Mutating a minibinder against a HAD-type hydrolase

The target is a TIGR01459 family HAD-type hydrolase from Alphaproteobacteria, possibly just one domain of the protein. Its site combines an exposed strand edge with a largely hydrophobic surface beside it.

Target sequence: MHELSSRYPVWFCDIWGVVHDGHTPNPATSDTLSRHRANGGIVILVTNSPRSNVGVEKQIAAIGVPRATHDAIVTSGDVTRTLIEEHGGGRIFHLGPERDHSIFEGLDVQRVPLDDAKAVLCTGLFNDRTETPDDYRELLASIKSRDLEMICANPDKIVRIGSRILFCAGALADAYQGSAARF

Starting binder, 93 residues: MRLRVGDYTVEVRVRDNFVLVEIRDRDGNPFVFIRLGLNSSSLLHLLLQIMVEYLPIFSDDVERLRRAIEDVYRDASRSSPGGRRRREIVLEE

Here is the predicted structure of the unmutated complex.
């Protein structure tokens, strides 16, 4: 991070496992990021959290990450919300579980049935514990027949717990034959 | 690894259990430095979207960049014998 990185004015640095371990900030990382900013550099922290940058700011402050470490935080939630506003046409079909509905809070868009949608937001399978992408073949074909763009909010394709593999939104985006915007 | 993406030169390498991405402009001047943990591959797509928003690169170049970085993550994850990579999350059915 020292000599070579210091020549780069803009730094992007992930949060989890780099800036903190969930309990304690990494003091070497904090010092390096703070020094870069003190020298006129820009530090942007990034995370795949569905929370907004405001929510993540509170989270890392509670862990003890110094505010001096960064100029901004960008989250998956922030980018997804921007994509919804840019691609959604004000009416979005949400392909995903109800627990993800908070992503729409504060947005000037409506969650609507597929028949009324201008785009699809895919956050995951409805029940990822029991389903696979093959269970979505008919739904995905219906979305395709309407020529809708799919916004993929989770780029991961699978997660693994022990011997089990669960599918994520990225796997549905891969199976979708239409246009998909991913991140 | 090094590749040309639009007017930018992108170098991707692994050091000290991190993936480092270095971006230089057309004149060779340092521009963006990215440091990701080995277990942060899901952040790749977020970073690419941010870069598309702030850099004048075409979608074809974004896809080449995505594949190159994904390859580095995949290779580093296989060859890192217990480094500080993030654990893969696997949920029970």
């Amino acid at each position: 991070m020292h000599e070579l990185s210091s020549r780069y004015p803009v730094w992007f640095c992930d949060i989890w496992g780099v800036v903190h371990d969930g309990h304690t900030p990494n003091p070497a990382t904090s010092d390096t990021l703070s020094r870069h900013r003190a020298n006129g550099g820009i530090v942007i922290l990034v995370t795949n959290s569905p929370r907004s940058n405001v929510g993540v700011e509170k989270q890392i402050a509670a862990i003890g990450v110094p505010r001096a470490t960064h100029d901004a935080i960008v989250t998956s939630g922030d980018v997804t919300r921007t994509l919804i506003e840019e691609h959604g046409g004000g009416r979005i079909f949400h392909l995903g579980p109800e627990r993800d509905h908070s992503i729409f809070e504060g947005l000037d868009v409506q969650r609507v049935p597929l028949d009324d949608a201008k785009a699809v937001l895919c956050t995951g399978l409805f029940n990822d514990r029991t389903e696979t992408p093959d269970d979505y073949r008919e739904l995905l074909a219906s979305i395709k027949s309407r020529d809708l763009e799919m916004i993929c909010a989770n780029p991961d394709k699978i997660v693994r717990i022990g011997s089990r593999i669960l599918f994520c939104a990225g796997a549905l985006a891969d199976a979708y034959q239409g246009s998909a915007a991913r991140f | 690894m090094r590749l040309r993406v639009g007017d930018y030169t992108v170098e991707v390498r692994v050091r000290d259990n991190f993936v480092l991405v270095e971006i230089r402009d057309r004149d060779g001047n340092p521009f963006v430095f990215i440091r990701l943990g080995l277990n942060s591959s899901s952040l790749l797509h977020l970073l690419l979207q941010i870069m598309v928003e702030y850099l004048p690169i075409f979608s074809d170049d974004v896809e080449r960049l995505r594949r190159a970085i994904e390859d580095v993550y995949r290779d580093a994850s296989r060859s890192s014998p217990g480094g500080r990579r993030r654990r893969e999350i696997v949920l029970e059915e």

All structures and binding effects here are computational predictions, with no experimental measurements behind them. Initially, the binder's fourth strand pairs with target V10, F12 and D14, while its first helix lies across target V46, V74 and V79. Each step mutates the template, meaning the best design so far, and is compared with it.

1. Would you expect R15N with I34T to destabilise the complex? Yes, it is likely destabilised, and no reliable pose emerges. Binder R15, on the second strand, has no steady target contact, whereas I34, on the fourth, packs against target F12. A smaller, polar threonine may cover that ring poorly, though the two mutations are not tested separately.

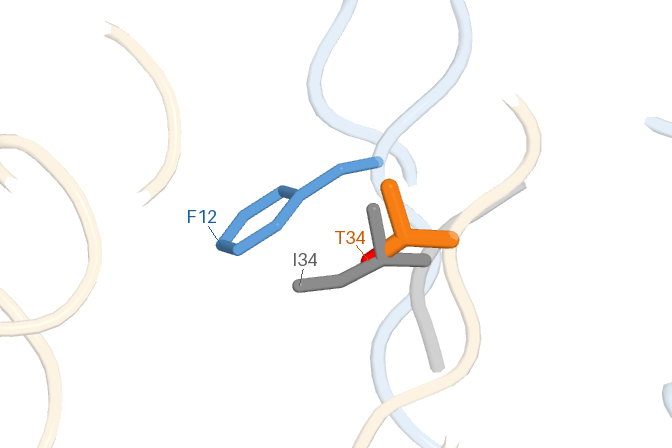
Binder I34T beside target F12, with the old side chain gray, the new one orange and target residues blue. These views use one predicted model apiece and draw its polar contacts as dashes; the text goes by what most predictions agree on, which may be fewer bonds.

2. Would you expect I34Y alone to help the binder engage the target? No, it should hinder engagement severely. The isoleucine that rests on target F12 becomes a large ring with a hydroxyl, and the binder can no longer be placed with confidence. This position probably needs a compact, nonpolar side chain.

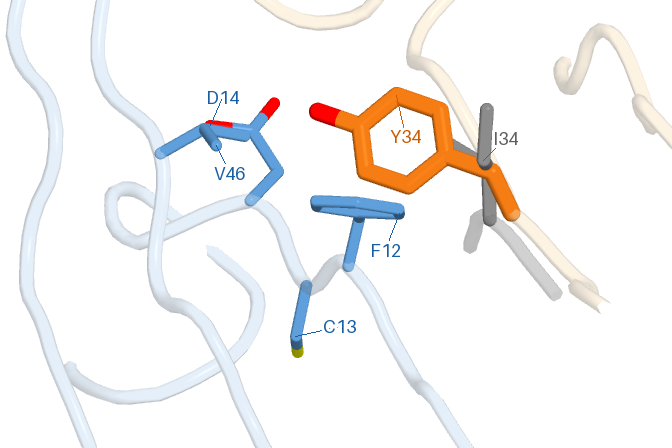
Binder I34Y with target F12, C13, D14 and V46.

3. Does L46F weaken binding? No, predicted binding looks unaffected. Binder L46, on the first helix, touches target T75, S76 and V79, and phenylalanine adds V74 and F183. However, the pose shifts and binder R24, R35 and Q49 each lose a packing contact, perhaps cancelling the gain. The template stays.

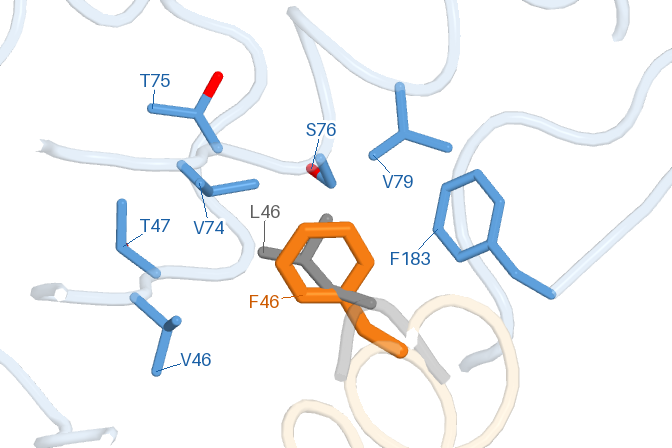
Binder L46F with target V46, T47, V74, T75, S76, V79 and F183.

4. What happens to binding with V32F and S42T? It is predicted to get much weaker, leaving no dependable pose. In the template, V32 on the pairing strand contacts target F12, and S42 on the helix hydrogen bonds to target N48 and touches D156. Either the bulky ring or threonine's extra methyl could crowd a close fit.

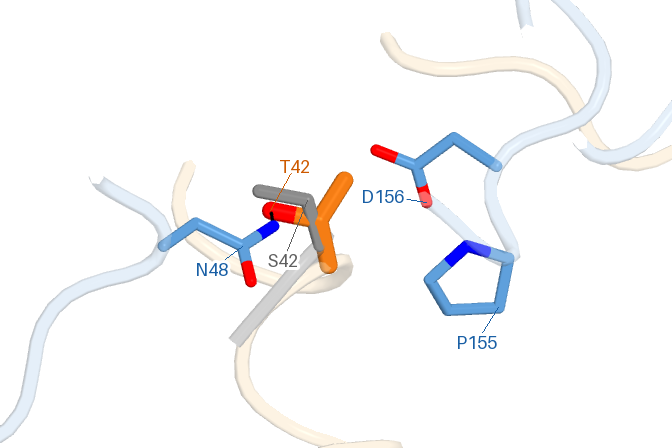
Binder S42T with target N48, P155 and D156.

5. How does the F18L, L36F variant fare against the template? About equally in the prediction, so it is not kept. Leucine on the binder's third strand gives up F18's contact with target V18. F36 touches target D14 as L36 did, while binder S40 loses its hydrogen bond to D14. Both lost contacts appear dispensable in this variant.

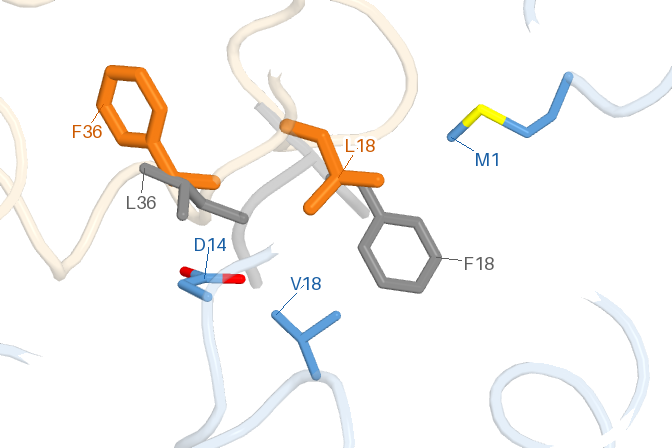
Binder L36F and F18L with target M1, D14 and V18.

6. Would you expect V32K with I50N to destabilise the complex? Yes, it is likely destabilised greatly, and its arrangement becomes uncertain. Binder V32 and the helix residue I50 both pack on target F12, and I50 also meets V74. Burying a charge or an amide against such nonpolar groups is usually costly, so either mutation could be responsible.

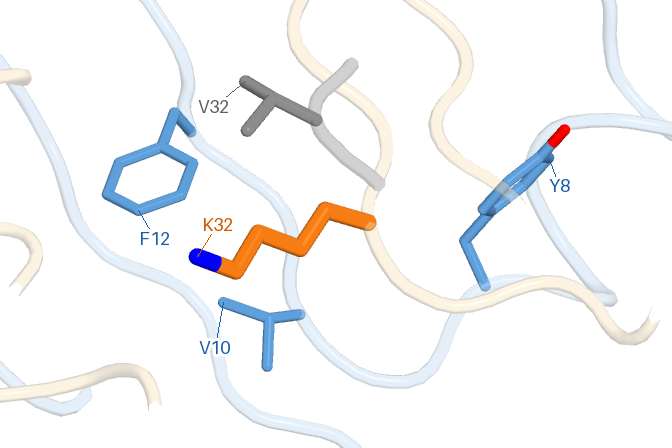
Binder V32K with target Y8, V10 and F12.

7. Would you expect P30Y to help engagement? No, it should hinder it, and the model finds no convincing pose. Binder P30 lies in the loop before the pairing strand, against target R7 and Y8. Tyrosine is larger and lacks proline's backbone constraint, which may be what shapes this loop to the target.

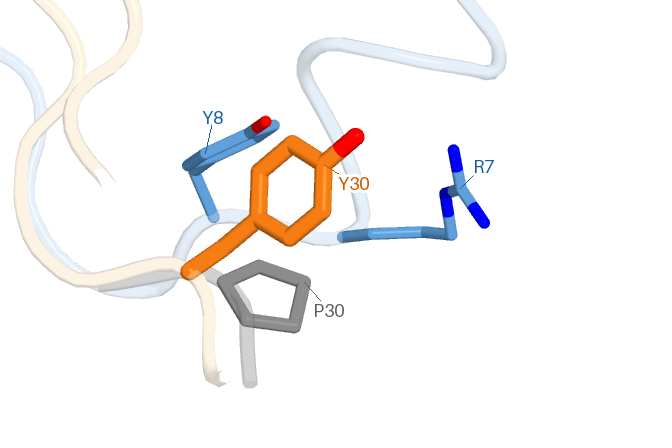
Binder P30Y, with the variant laid onto the earlier design's pose, beside target R7 and Y8.

8. Do R24N and F31N together weaken binding? Yes, they are predicted to, with no reliable pose. Binder R24, on the third strand, packs against and hydrogen bonds to target Y8, which a short asparagine may not reach. F31 bonds to target V10 through its backbone, so any harm from losing its ring may be indirect, since asparagine favors strands less.

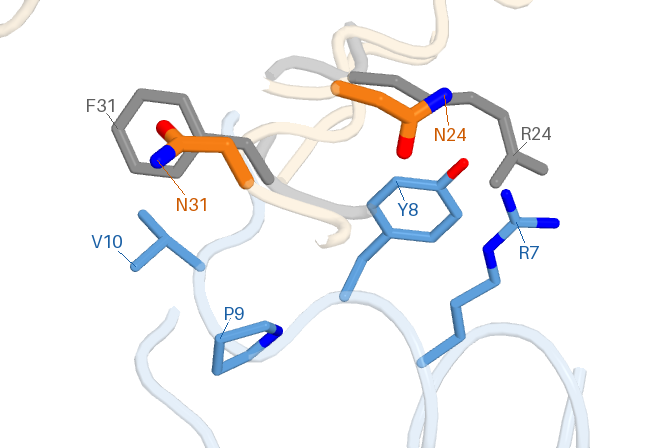
Binder F31N and R24N with target R7, Y8, P9 and V10.

9. What happens if E22D accompanies L46F? Predicted binding gets weaker and the pose is unresolved. L46F alone is neutral in step 3, which points to E22D or to the combination. Binder E22, on the third strand, touches and hydrogen bonds to target Y8. Aspartate keeps the charge but may be one carbon too short.

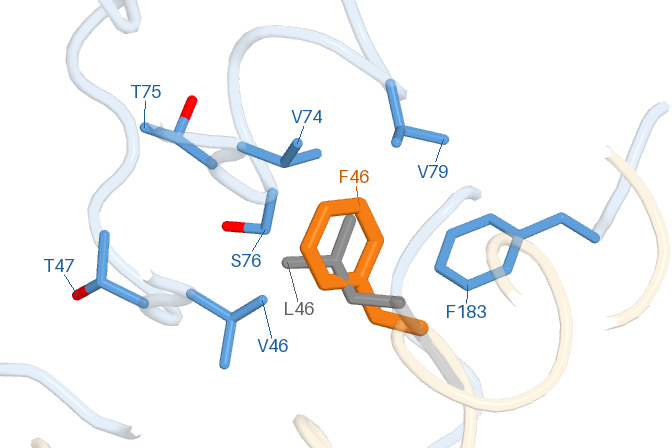
Binder L46F with target V46, T47, V74, T75, S76, V79 and F183.

10. How does E92L compare with the template? It is expected to fare about equally. Neither glutamate nor leucine makes steady target contact from this position in the binder's tail. Binder V32 picks up target V10, without evident benefit, and the template stays.

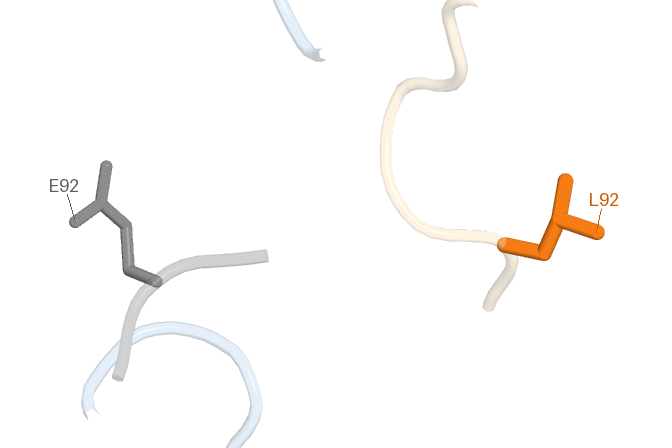
Binder E92L, with the old binder laid onto the new pose and no target residue close enough to draw.

11. Would you expect P30V with R85K to destabilise the complex? Yes, it is likely destabilised, and the binder's placement is uncertain. R85K conserves the charge of a binder loop residue with no steady target contact. P30V removes the proline beside target R7 and Y8, making it the likelier cause in light of step 7.

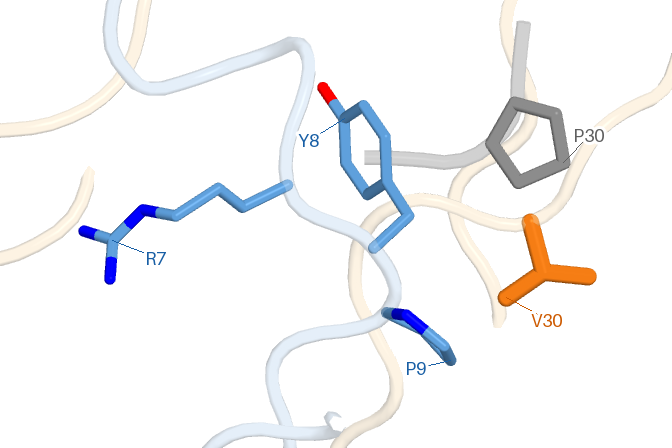
Binder P30V with target R7, Y8 and P9.

12. Would you expect F33Y with E92R to help engagement? No, it seems unaffected in the model, and neither is kept. Binder Y33 preserves the backbone bonds to target V10 and F12 and the packing on Y8 and W11, but loses M1 and S5. Binder R24 and Q49 also lose packing, and R92 stays clear of the target. The strand pairing and aromatic contacts may be what matters at position 33.

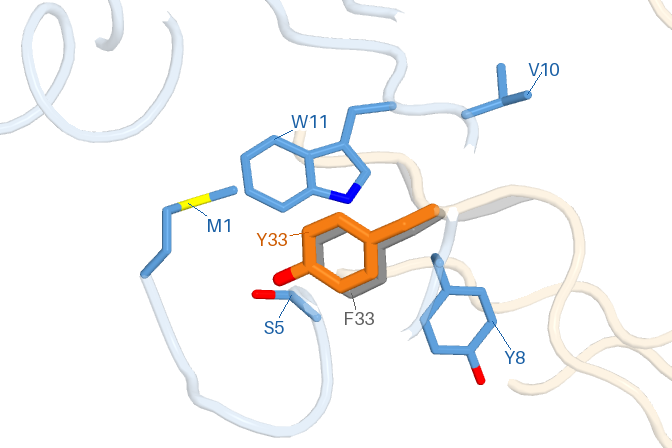
Binder F33Y with target M1, S5, Y8, V10 and W11.

13. Do L47V and E92Q weaken binding? No, predicted binding looks unchanged, so the template stays. The smaller valine on the binder's helix still meets target F12 and V46. Nearby, binder M51 gains target F12 while L46 loses target S76, apparently an even trade. Q92 makes no steady contact.

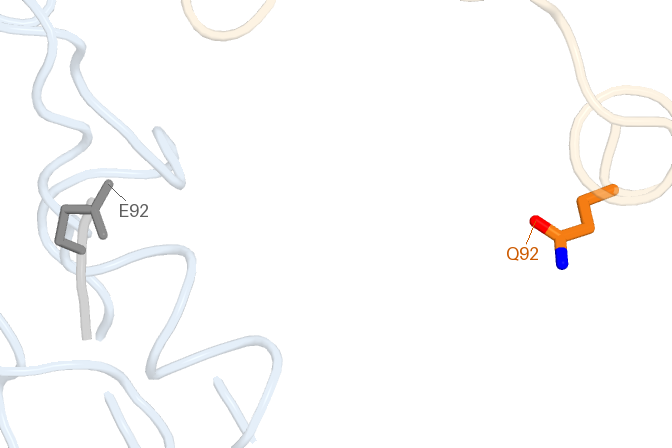
Binder E92Q, with the old binder laid onto the new pose and no target residue near enough to show.

14. What happens to binding with L46M? Very little, by prediction. The pose shifts, and the flexible methionine adds target V46, T47, V74 and F183 to leucine's contacts. As with phenylalanine, touching more residues brings no evident advantage, and leucine remains.

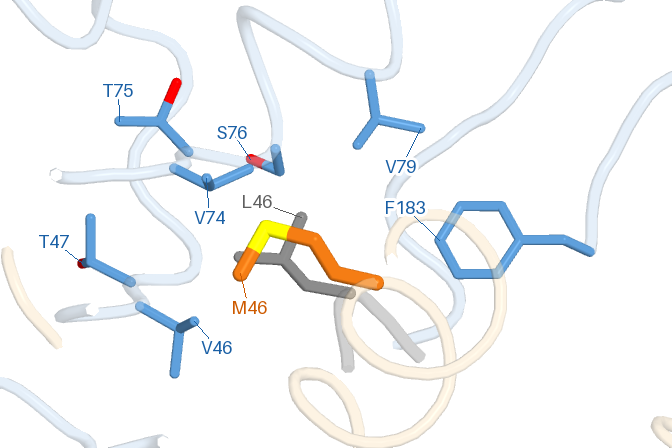
Binder L46M with target V46, T47, V74, T75, S76, V79 and F183.

15. How does the V32I, R35Q variant fare? Far better in the prediction, and it becomes the template. Both mutations lie on the pairing strand. Binder I32 covers target V10 as well as F12. Q35 keeps arginine's backbone bonds and its contact with target M1, and now packs on target H2 and hydrogen bonds to its backbone. The pose shifts, with binder F31 gaining target V10 and F33 trading W11 for L4, while R24 and L43 lose some packing. Fuller nonpolar coverage and the new hydrogen bond may both contribute, but neither is isolated.

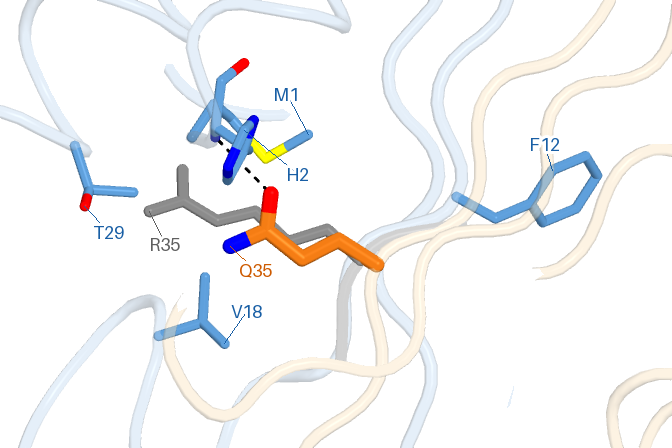
Binder R35Q with target M1, H2, F12, V18 and T29.

16. Would you expect L47V with Q49Y to destabilise the complex? No, it is likely stabilised, and both mutations are carried forward. In this template, binder L47 has no steady target contact. With another shift in pose, V47 and L43 both meet target V46. Binder Y49 extends glutamine's contact with target V79 to L83 and F183, a nonpolar patch suited to a ring. The neutral step 13 hints that tyrosine matters more, but it involves a different template.

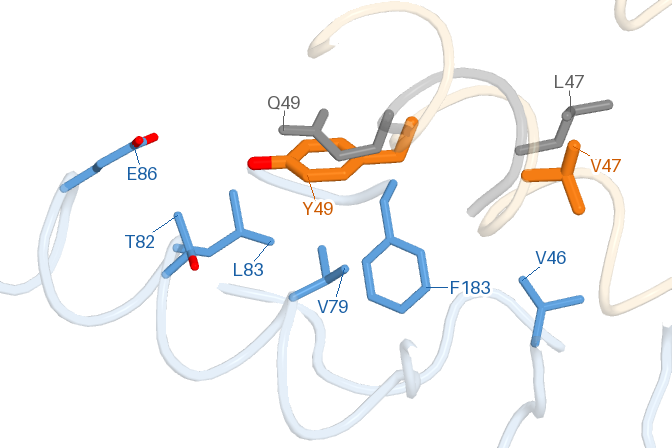
Binder Q49Y and L47V with target V46, V79, T82, L83, E86 and F183.

17. Would you expect S59R to help engagement? No, modelled engagement seems unaffected. This binder loop makes no steady target contact through either serine or arginine, so the added charge apparently finds no partner. The template stays.

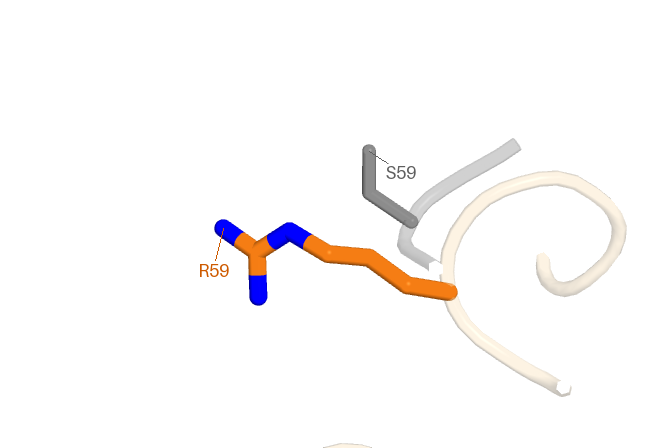
Binder S59R, with no target residue close enough to draw.

18. Does L43G weaken binding? No, it is predicted to strengthen it, and the mutation is kept. Binder L43 packs on target D14, V46, T47 and N48, whereas glycine only grazes V46. As the pose shifts, binder F33 regains target W11, L36 packs on target D14, and S40 hydrogen bonds to target D156, although binder R15 and D16 lose target H2. Glycine normally disfavors helices, but removing bulk here may let the surrounding residues settle better.

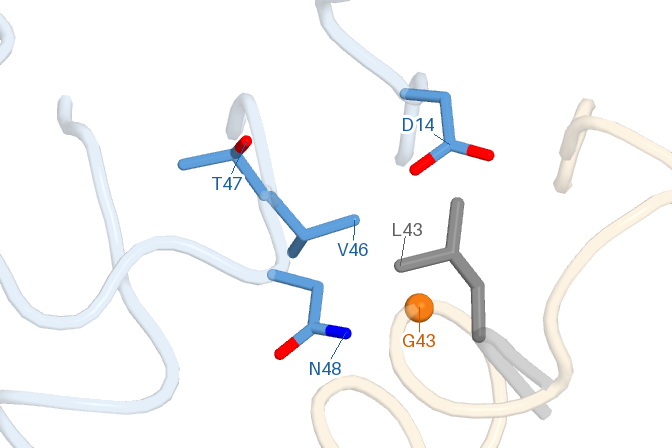
Binder L43G with target D14, V46, T47 and N48.

The best design overall carries V32I, R35Q, L43G, L47V and Q49Y. It has a confidently modelled interface and is predicted to bind far better than the starting binder.

Final sequence: MRLRVGDYTVEVRVRDNFVLVEIRDRDGNPFIFIQLGLNSSSGLHLVLYIMVEYLPIFSDDVERLRRAIEDVYRDASRSSPGGRRRREIVLEE

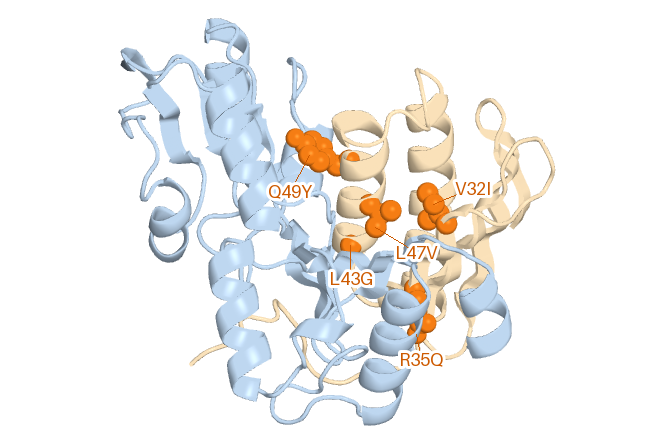
The whole final complex, with the target pale blue, the binder pale orange and side chains that differ from the start as orange spheres.

The predictions favor a binder whose residues 31 to 35 pair with the backbone of target V10, F12 and D14. Target F12 is best surrounded by branched nonpolar side chains, here I32, I34, V47 and I50. An aromatic at binder 33 and glutamine at 35 suit the target's N-terminal stretch, with binder E22, R24 and P30 retained around target Y8.

On the helix, they favor small polar residues at binder 40 to 42 near target N48 and D156, glycine at 43, a hydrophobic residue at 46, and tyrosine at 49 against target V79 and F183. The final model also shows binder R87 and E92 forming salt bridges with target D128 and R51, respectively, but no step establishes their value.

The clearest things to avoid are tyrosine at binder 34 and replacing P30. On evidence from paired mutations, the predictions also disfavor polar or bulky side chains around target F12 and shorter ones facing target Y8.